The target was a DUF309 domain-containing protein from Bacillales.

Target sequence: MYPQAYIDYLAEFHGARDYFECHEILEDHWKKDPPGERKLHWVGLIQLAVALYHQRRNNFAGAERLMANSIRILASEKDAVESLGLDYSRFIELLRRTHQKIEAHSPYESIMLPIADEALIKACRKQCEKKSYEWGANAAPDAFIIDKHRLRDRTEVIAERDKQIKRRKKSRG

Starting binder: SKNRRRADKADADWVLTKVAIAHELLVEKYGPFDEAAMEDLIAEYLLEEKGLDYDEDQVREIIREYLRAIAAR

In silico complex, binder last:
């Protein structure tokens, strides 16, 4: 049996292509474990999604850095990758090809993770049906994804930064 | 010790992830800032996150390295 968060991640990844949501889903799952017991393979999968998020927004430097780190983690986690129903060799090969495209500043193209377990595919398709997603869709996610993040106090942070700059100028005087 | 270095590495992988996310969200919504301002905004975002214990010096080092890498474009 696969964790529901992983099924949800795969449904967002292959359906809505909402890579920000992919990150939130697995972050919440990853955080449920105590700090010393948190699994590194979840971080690798989160970085994969965030890399594609950056690539789609043409931040190729950020995408490259995240994809390289994702590959480093996931390549070192063969047993975990296989336990998650992925074909390890095809998965790492896909990530390396994707990394090369990012290095070349190629525009975003959707990818399909090589799921080897038909039961997992079936579970993911069922989740996509619940969400009215098309499994394998090429559609871009909603442009309003940014409202999901935790930057609600940006104005206060900028105001505090400006205040601190003014304070330093006075103390030098 | 080896245990401290392994713990820093695991934290660094997560910090890199959050730095990249926060940077993209800030730029997308508000436009770019100079590197010093961007560092402060990203650090504030990460250090205010509940349920995670970040080392501020490590976080800021990773932010600076990230911003420098993408500015080389």

All structures, and all gains, losses and neutral effects reported here, were computed rather than measured.

## Variant 1: I70W

Binder I70, in helix 3, rested against target A61. The predicted affinity flag for I70W read DOWN, so the starting binder remained the template. Tryptophan still met A61 but found no further partner, suggesting that this spot had little use for a large ring.

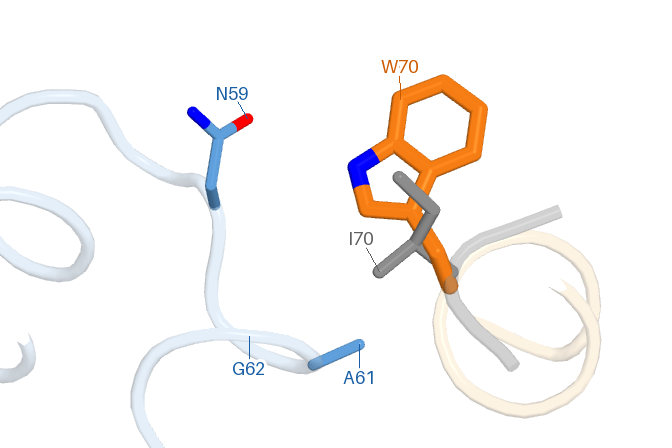
I70W beside target N59, A61 and G62, with the old side chain gray, the new one orange and target residues blue. Only one of the repeated predictions is pictured each time, with dashes for its possible hydrogen bonds; the text counts only contacts that most of the models share.

## Variant 2: T17Y

Binder T17, in helix 1, touched and hydrogen-bonded to target Q47. T17Y amounted to a predicted downgrade to binding and was dropped. Tyrosine spread across target H23, E27, I46, Q47 and V50, hydrogen-bonding to E27 instead. Its bulk may have crowded its neighbours, since binder W14 lost target I46 and binder I21 lost target H23.

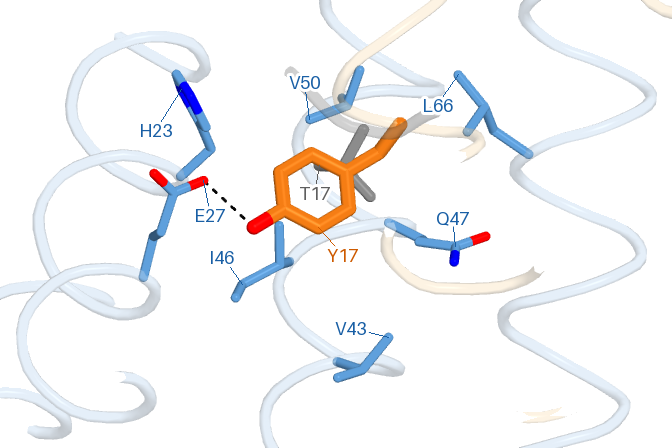
T17Y among target H23, E27, I46, Q47 and V50.

## Variant 3: I70H

Histidine replaced binder I70, the helix 3 contact with target A61. As a result of I70H, computed affinity decreased, and isoleucine stayed. Histidine still reached A61, but binder Y66 slipped off target R65. Together with I70W, this suggested that an aliphatic side chain suited the alanine's methyl group better than a ring.

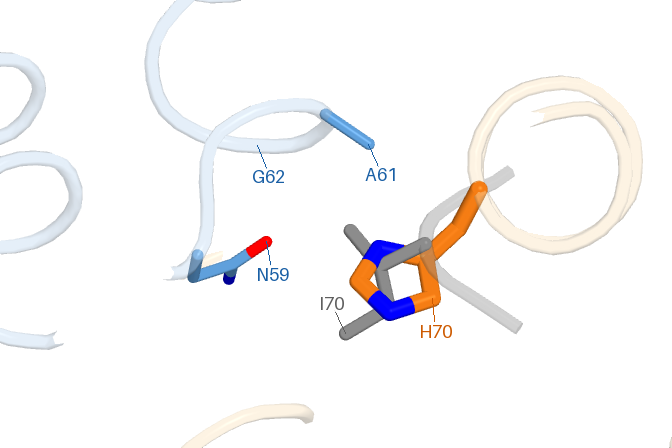
I70H near target N59, A61 and G62.

## Variant 4: L52S/R73V

Binder loop residue L52 lay against target W30 and K31, while the binder's terminal R73 grazed target A61 and H105. With L52S/R73V introduced, the predicted verdict for binding was no change, and the template stood. S52 had no stable partner, V73 settled against A61, and binder E65 lost its salt bridge to target R65. The effects may have been small or cancelled out.

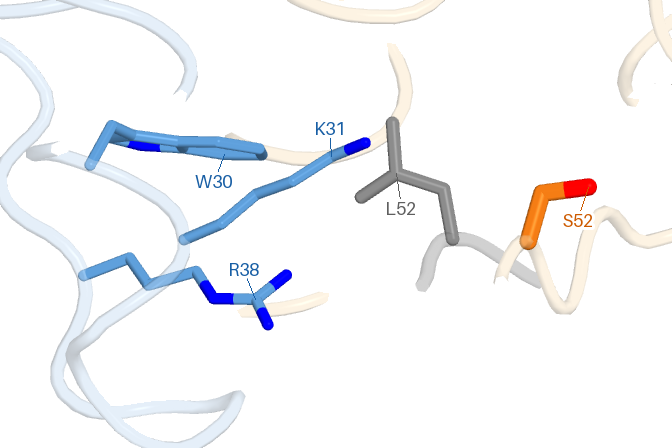
L52S with target W30, K31 and R38.

## Variant 5: L41V

Binder L41, in helix 2, only brushed target I158. For L41V, the modelled affinity flag was FLAT, and leucine was retained. Valine skimmed target I165 instead, so the position was probably too peripheral for this shortening to matter.

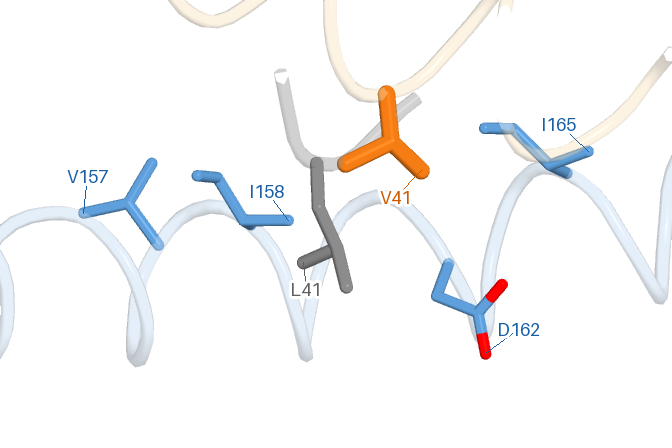
L41V near target V157, I158, D162 and I165.

## Variant 6: K18N/Y66D

Binder K18, in helix 1, formed a salt bridge with target E27. Binder Y66, in helix 3, hydrogen-bonded to target N59 and leaned on G62 and R65. K18N/Y66D registered as a large downgrade to predicted binding and was discarded.

In the shifted pose, N18 scarcely reached target H23 and E27, D66 paired with R65, and binder L16 lost target R65 and L66. The new charge pairing apparently could not offset the lost bridge and packing, though neither replacement was tested alone.

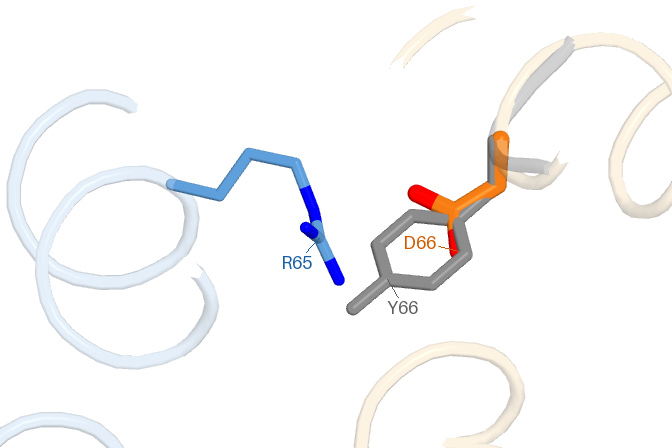
Y66D beside target R65, with the old binder laid onto the new pose.

## Variant 7: D40Q

Binder D40, in helix 2, sat against target R161 in a salt bridge. After D40Q, expected affinity held, and the template was unchanged. Glutamine made no lasting contact, but the binder shifted, bringing its L25 to target L151 and its Y30 to target V157 and R161. These contacts may have compensated for the bridge.

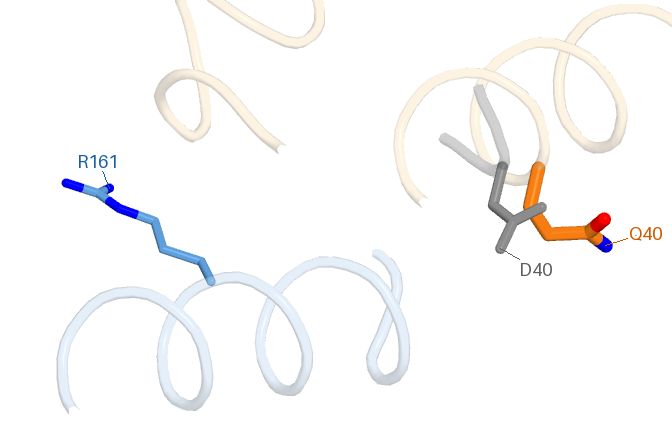
D40Q with target R161.

## Variant 8: D13A/R73Q

Binder D13, in helix 1, hydrogen-bonded to target N69, paired with R72, touched I73 and made a backbone hydrogen bond to Q47. The binder's terminal R73 lay loosely by target A61 and H105. Once D13A/R73Q was introduced, the computed verdict for binding was improvement, and this variant became the template.

A13 kept the backbone bond and met target V43, while Q73 touched A61 and hydrogen-bonded to target E64. The pose moved, taking binder K9 away from like-charged target R72. A better nonpolar fit, the new bond or reduced repulsion could each have helped.

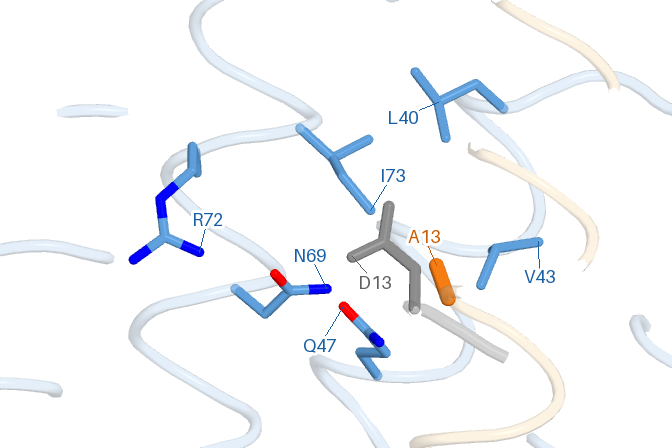
D13A among target V43, Q47, N69, R72 and I73.

## Variant 9: K9N

Binder K9, in the loop before helix 1, now lay along target L40. The predicted affinity flag for K9N came back DOWN, so lysine stayed. Asparagine hardly reached L40, suggesting that lysine's long hydrocarbon stem had supplied useful packing.

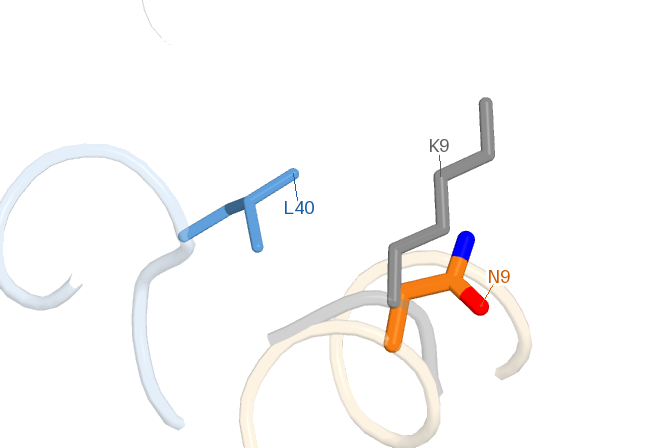
K9N beside target L40.

## Variant 10: E28Q

Binder E28, in helix 1, formed a salt bridge with target R57 but sat near like-charged D147. E28Q counted as a downgrade to modelled binding and was set aside. Glutamine touched target R57 and F144 without the charge pairing. The bridge was probably worth more than relief from the nearby acid.

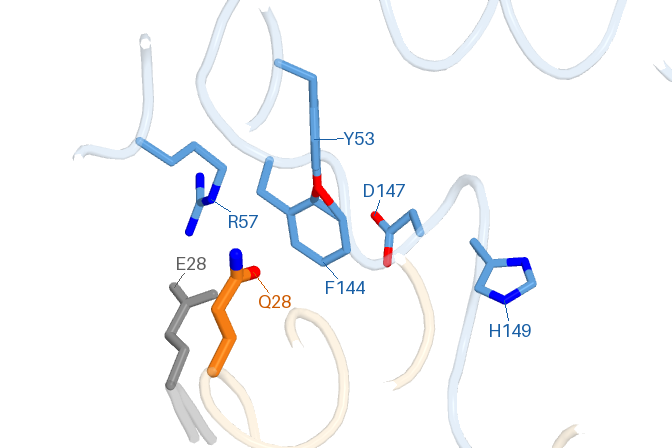
E28Q near target R57, F144 and D147.

## Variant 11: A13S

Binder A13, in helix 1, contacted target V43 and bonded through its backbone to Q47. As a result of A13S, predicted affinity fell sharply, and the template stood. Serine kept the backbone bond and hydrogen-bonded to target N69, but left V43. The pose shifted, and binder W14 lost its bond to target E27 and its contact with K31. A polar group here may have drawn the helix into a poorer position.

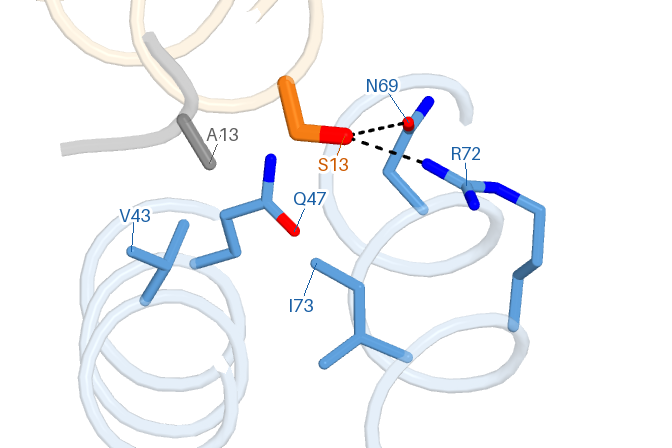
A13S among target V43, Q47 and N69.

## Variant 12: A10D/L26F

In binder helix 1, A10 touched target L40 and L26 touched target V157. With A10D/L26F in place, the predicted verdict for binding was impairment, and neither was kept. D10 stayed against L40, F26 found no consistent partner, and the shifted pose separated binder K9 from L40 and binder A13 from target V43. A charge against leucine, an ill-fitting ring or both could have been responsible.

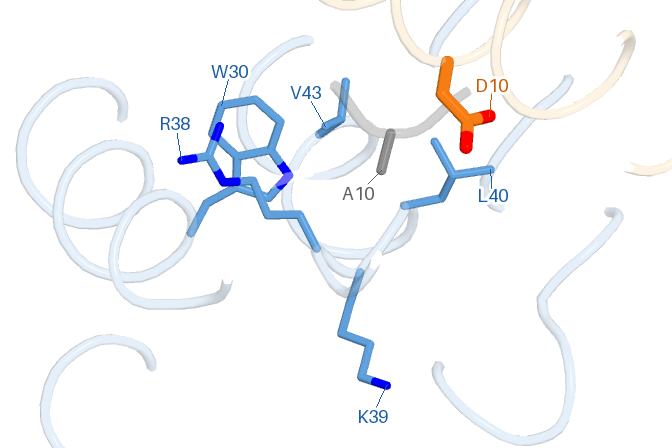
A10D near target W30, R38 and L40.

## Variant 13: L25E

Binder L25, in helix 1, nestled against target loop residues H149 and L151. The computed affinity flag for L25E read UP, and it joined the template. Glutamate preserved that packing and hydrogen-bonded to the target backbone at R150 and L151, while binder L26 and Y45 gained contacts nearby. Its stem likely stood in for leucine while its carboxylate satisfied exposed backbone amides.

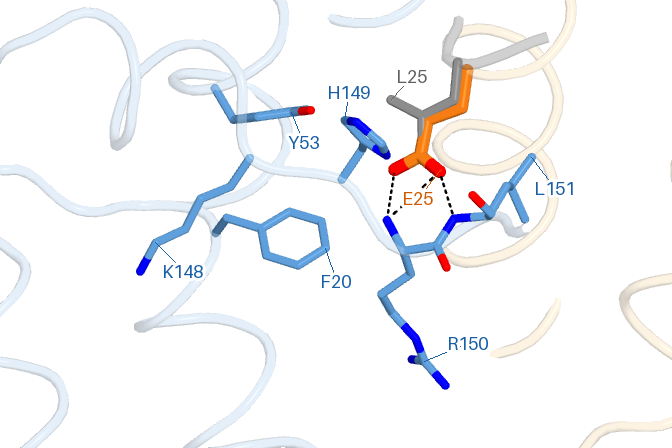
L25E beside target H149, R150 and L151.

## Variant 14: K50D

Binder K50, in helix 2, made a backbone hydrogen bond to target K31. K50D was a neutral replacement for predicted binding and was not carried forward. Aspartate kept that bond, although binder W14 lost its own to target E27. A contact made by the backbone plausibly tolerated the charge reversal.

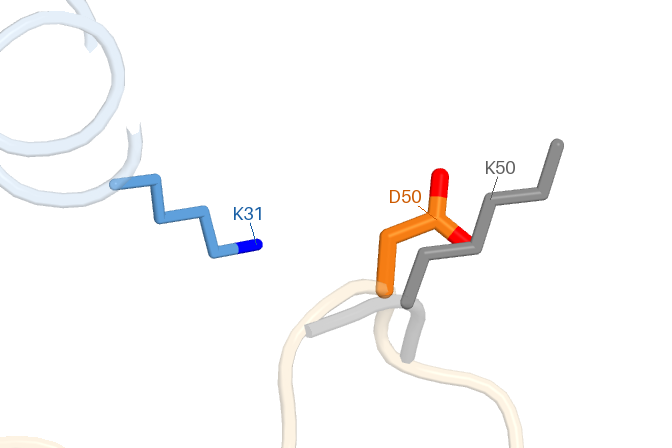
K50D with target K31.

## Variant 15: A13P

Proline replaced binder A13, the helix 1 residue touching target V43 and backbone-bonded to Q47. As a result of A13P, modelled affinity increased, giving a new template. Proline retained the bond and rested on target I73. As the pose shifted, binder R5 reached target P35 and binder D8 bonded to the backbone of target G36, though binder E25 lost its bond to target R150. Proline is nonpolar and often tolerated near a helix's start, where its rigid ring may have steadied a favorable pose.

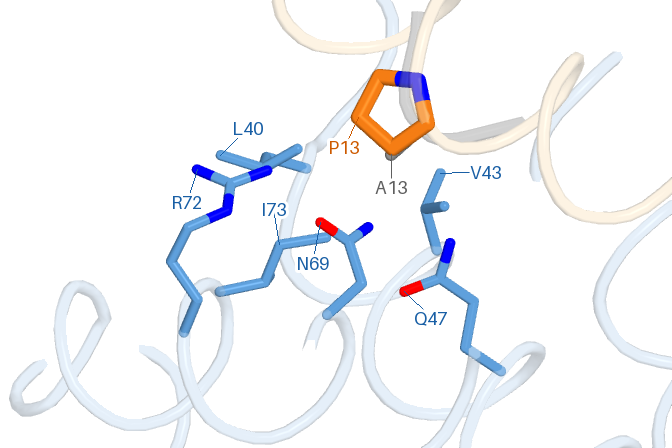
A13P among target V43, Q47 and I73.

## Variant 16: K29I

Binder K29, in helix 1, ran along target L151, R152 and R154, making hydrogen bonds with that loop. When K29I was introduced, the expected verdict for binding was no change, and lysine remained. Isoleucine met only target I158, and binder E28 lost a salt bridge to target R150. The contacts did not explain why these losses cost so little.

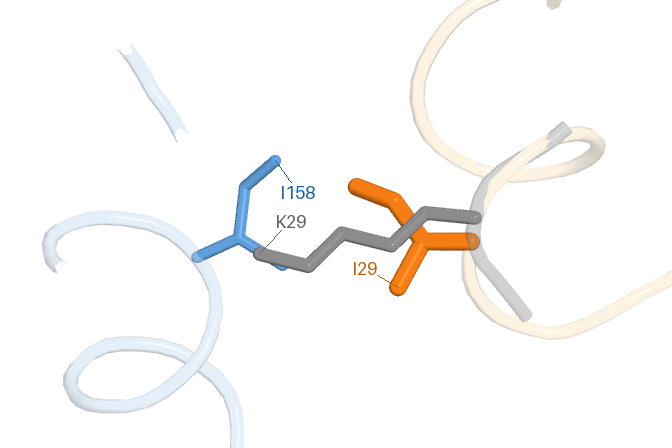
K29I beside target I158, with the old binder laid onto the new pose.

## Variant 17: A10T/I21L

In binder helix 1, A10 contacted target R38 and L40, and I21 contacted target F20, H23 and V50. The predicted affinity flag for A10T/I21L was FLAT, leaving the template as it was. Both positions kept their partners, with T10 adding target W30 and L21 adding target Y53. Losses elsewhere, including the bond from binder D8 to target G36, may have offset these gains.

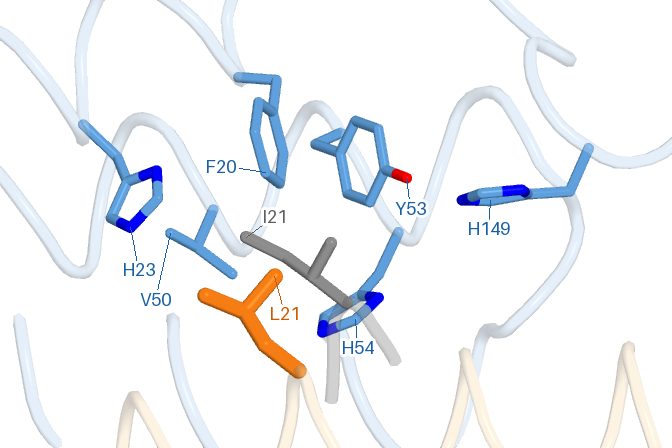
I21L among target F20, H23, V50 and Y53.

## Overall best

The best design carried D13P/L25E/R73Q relative to the start. It ranked far above the starting binder, and its interface was predicted with confidence.

Final binder: SKNRRRADKADAPWVLTKVAIAHEELVEKYGPFDEAAMEDLIAEYLLEEKGLDYDEDQVREIIREYLRAIAAQ

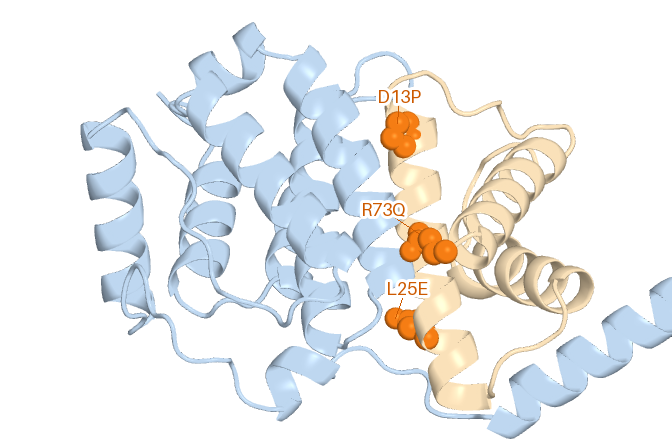
The final complex, with the target pale blue, the binder pale orange and side chains that differ from the start as orange spheres.

## What the predictions favored

Binder helix 1 carried most of the modelled interface. Its W14 lay against target W30 and V43, its L16 and A20 against target L66, and its I21 against target F20 and V50. Within this face, the predictions favored a compact nonpolar residue at binder position 13, best of all proline, and threonine over tyrosine at 17, facing target Q47.

Around that core, they favored glutamate at binder position 25 for the target's H149–L151 loop, and an acid at 28 for target R57. At the edges, they preferred a long stem at 9 against target L40 and isoleucine at 70 against target A61. Support for binder A10, K18, L26, Y66 and Q73 came only from paired replacements, while positions 29, 40, 41 and 50 tolerated the changes tried.

The predictions argued against serine at binder position 13, rings at 17 or 70, a shorter side chain at 9, neutralizing 28, and giving up the K18 salt bridge and Y66 packing together.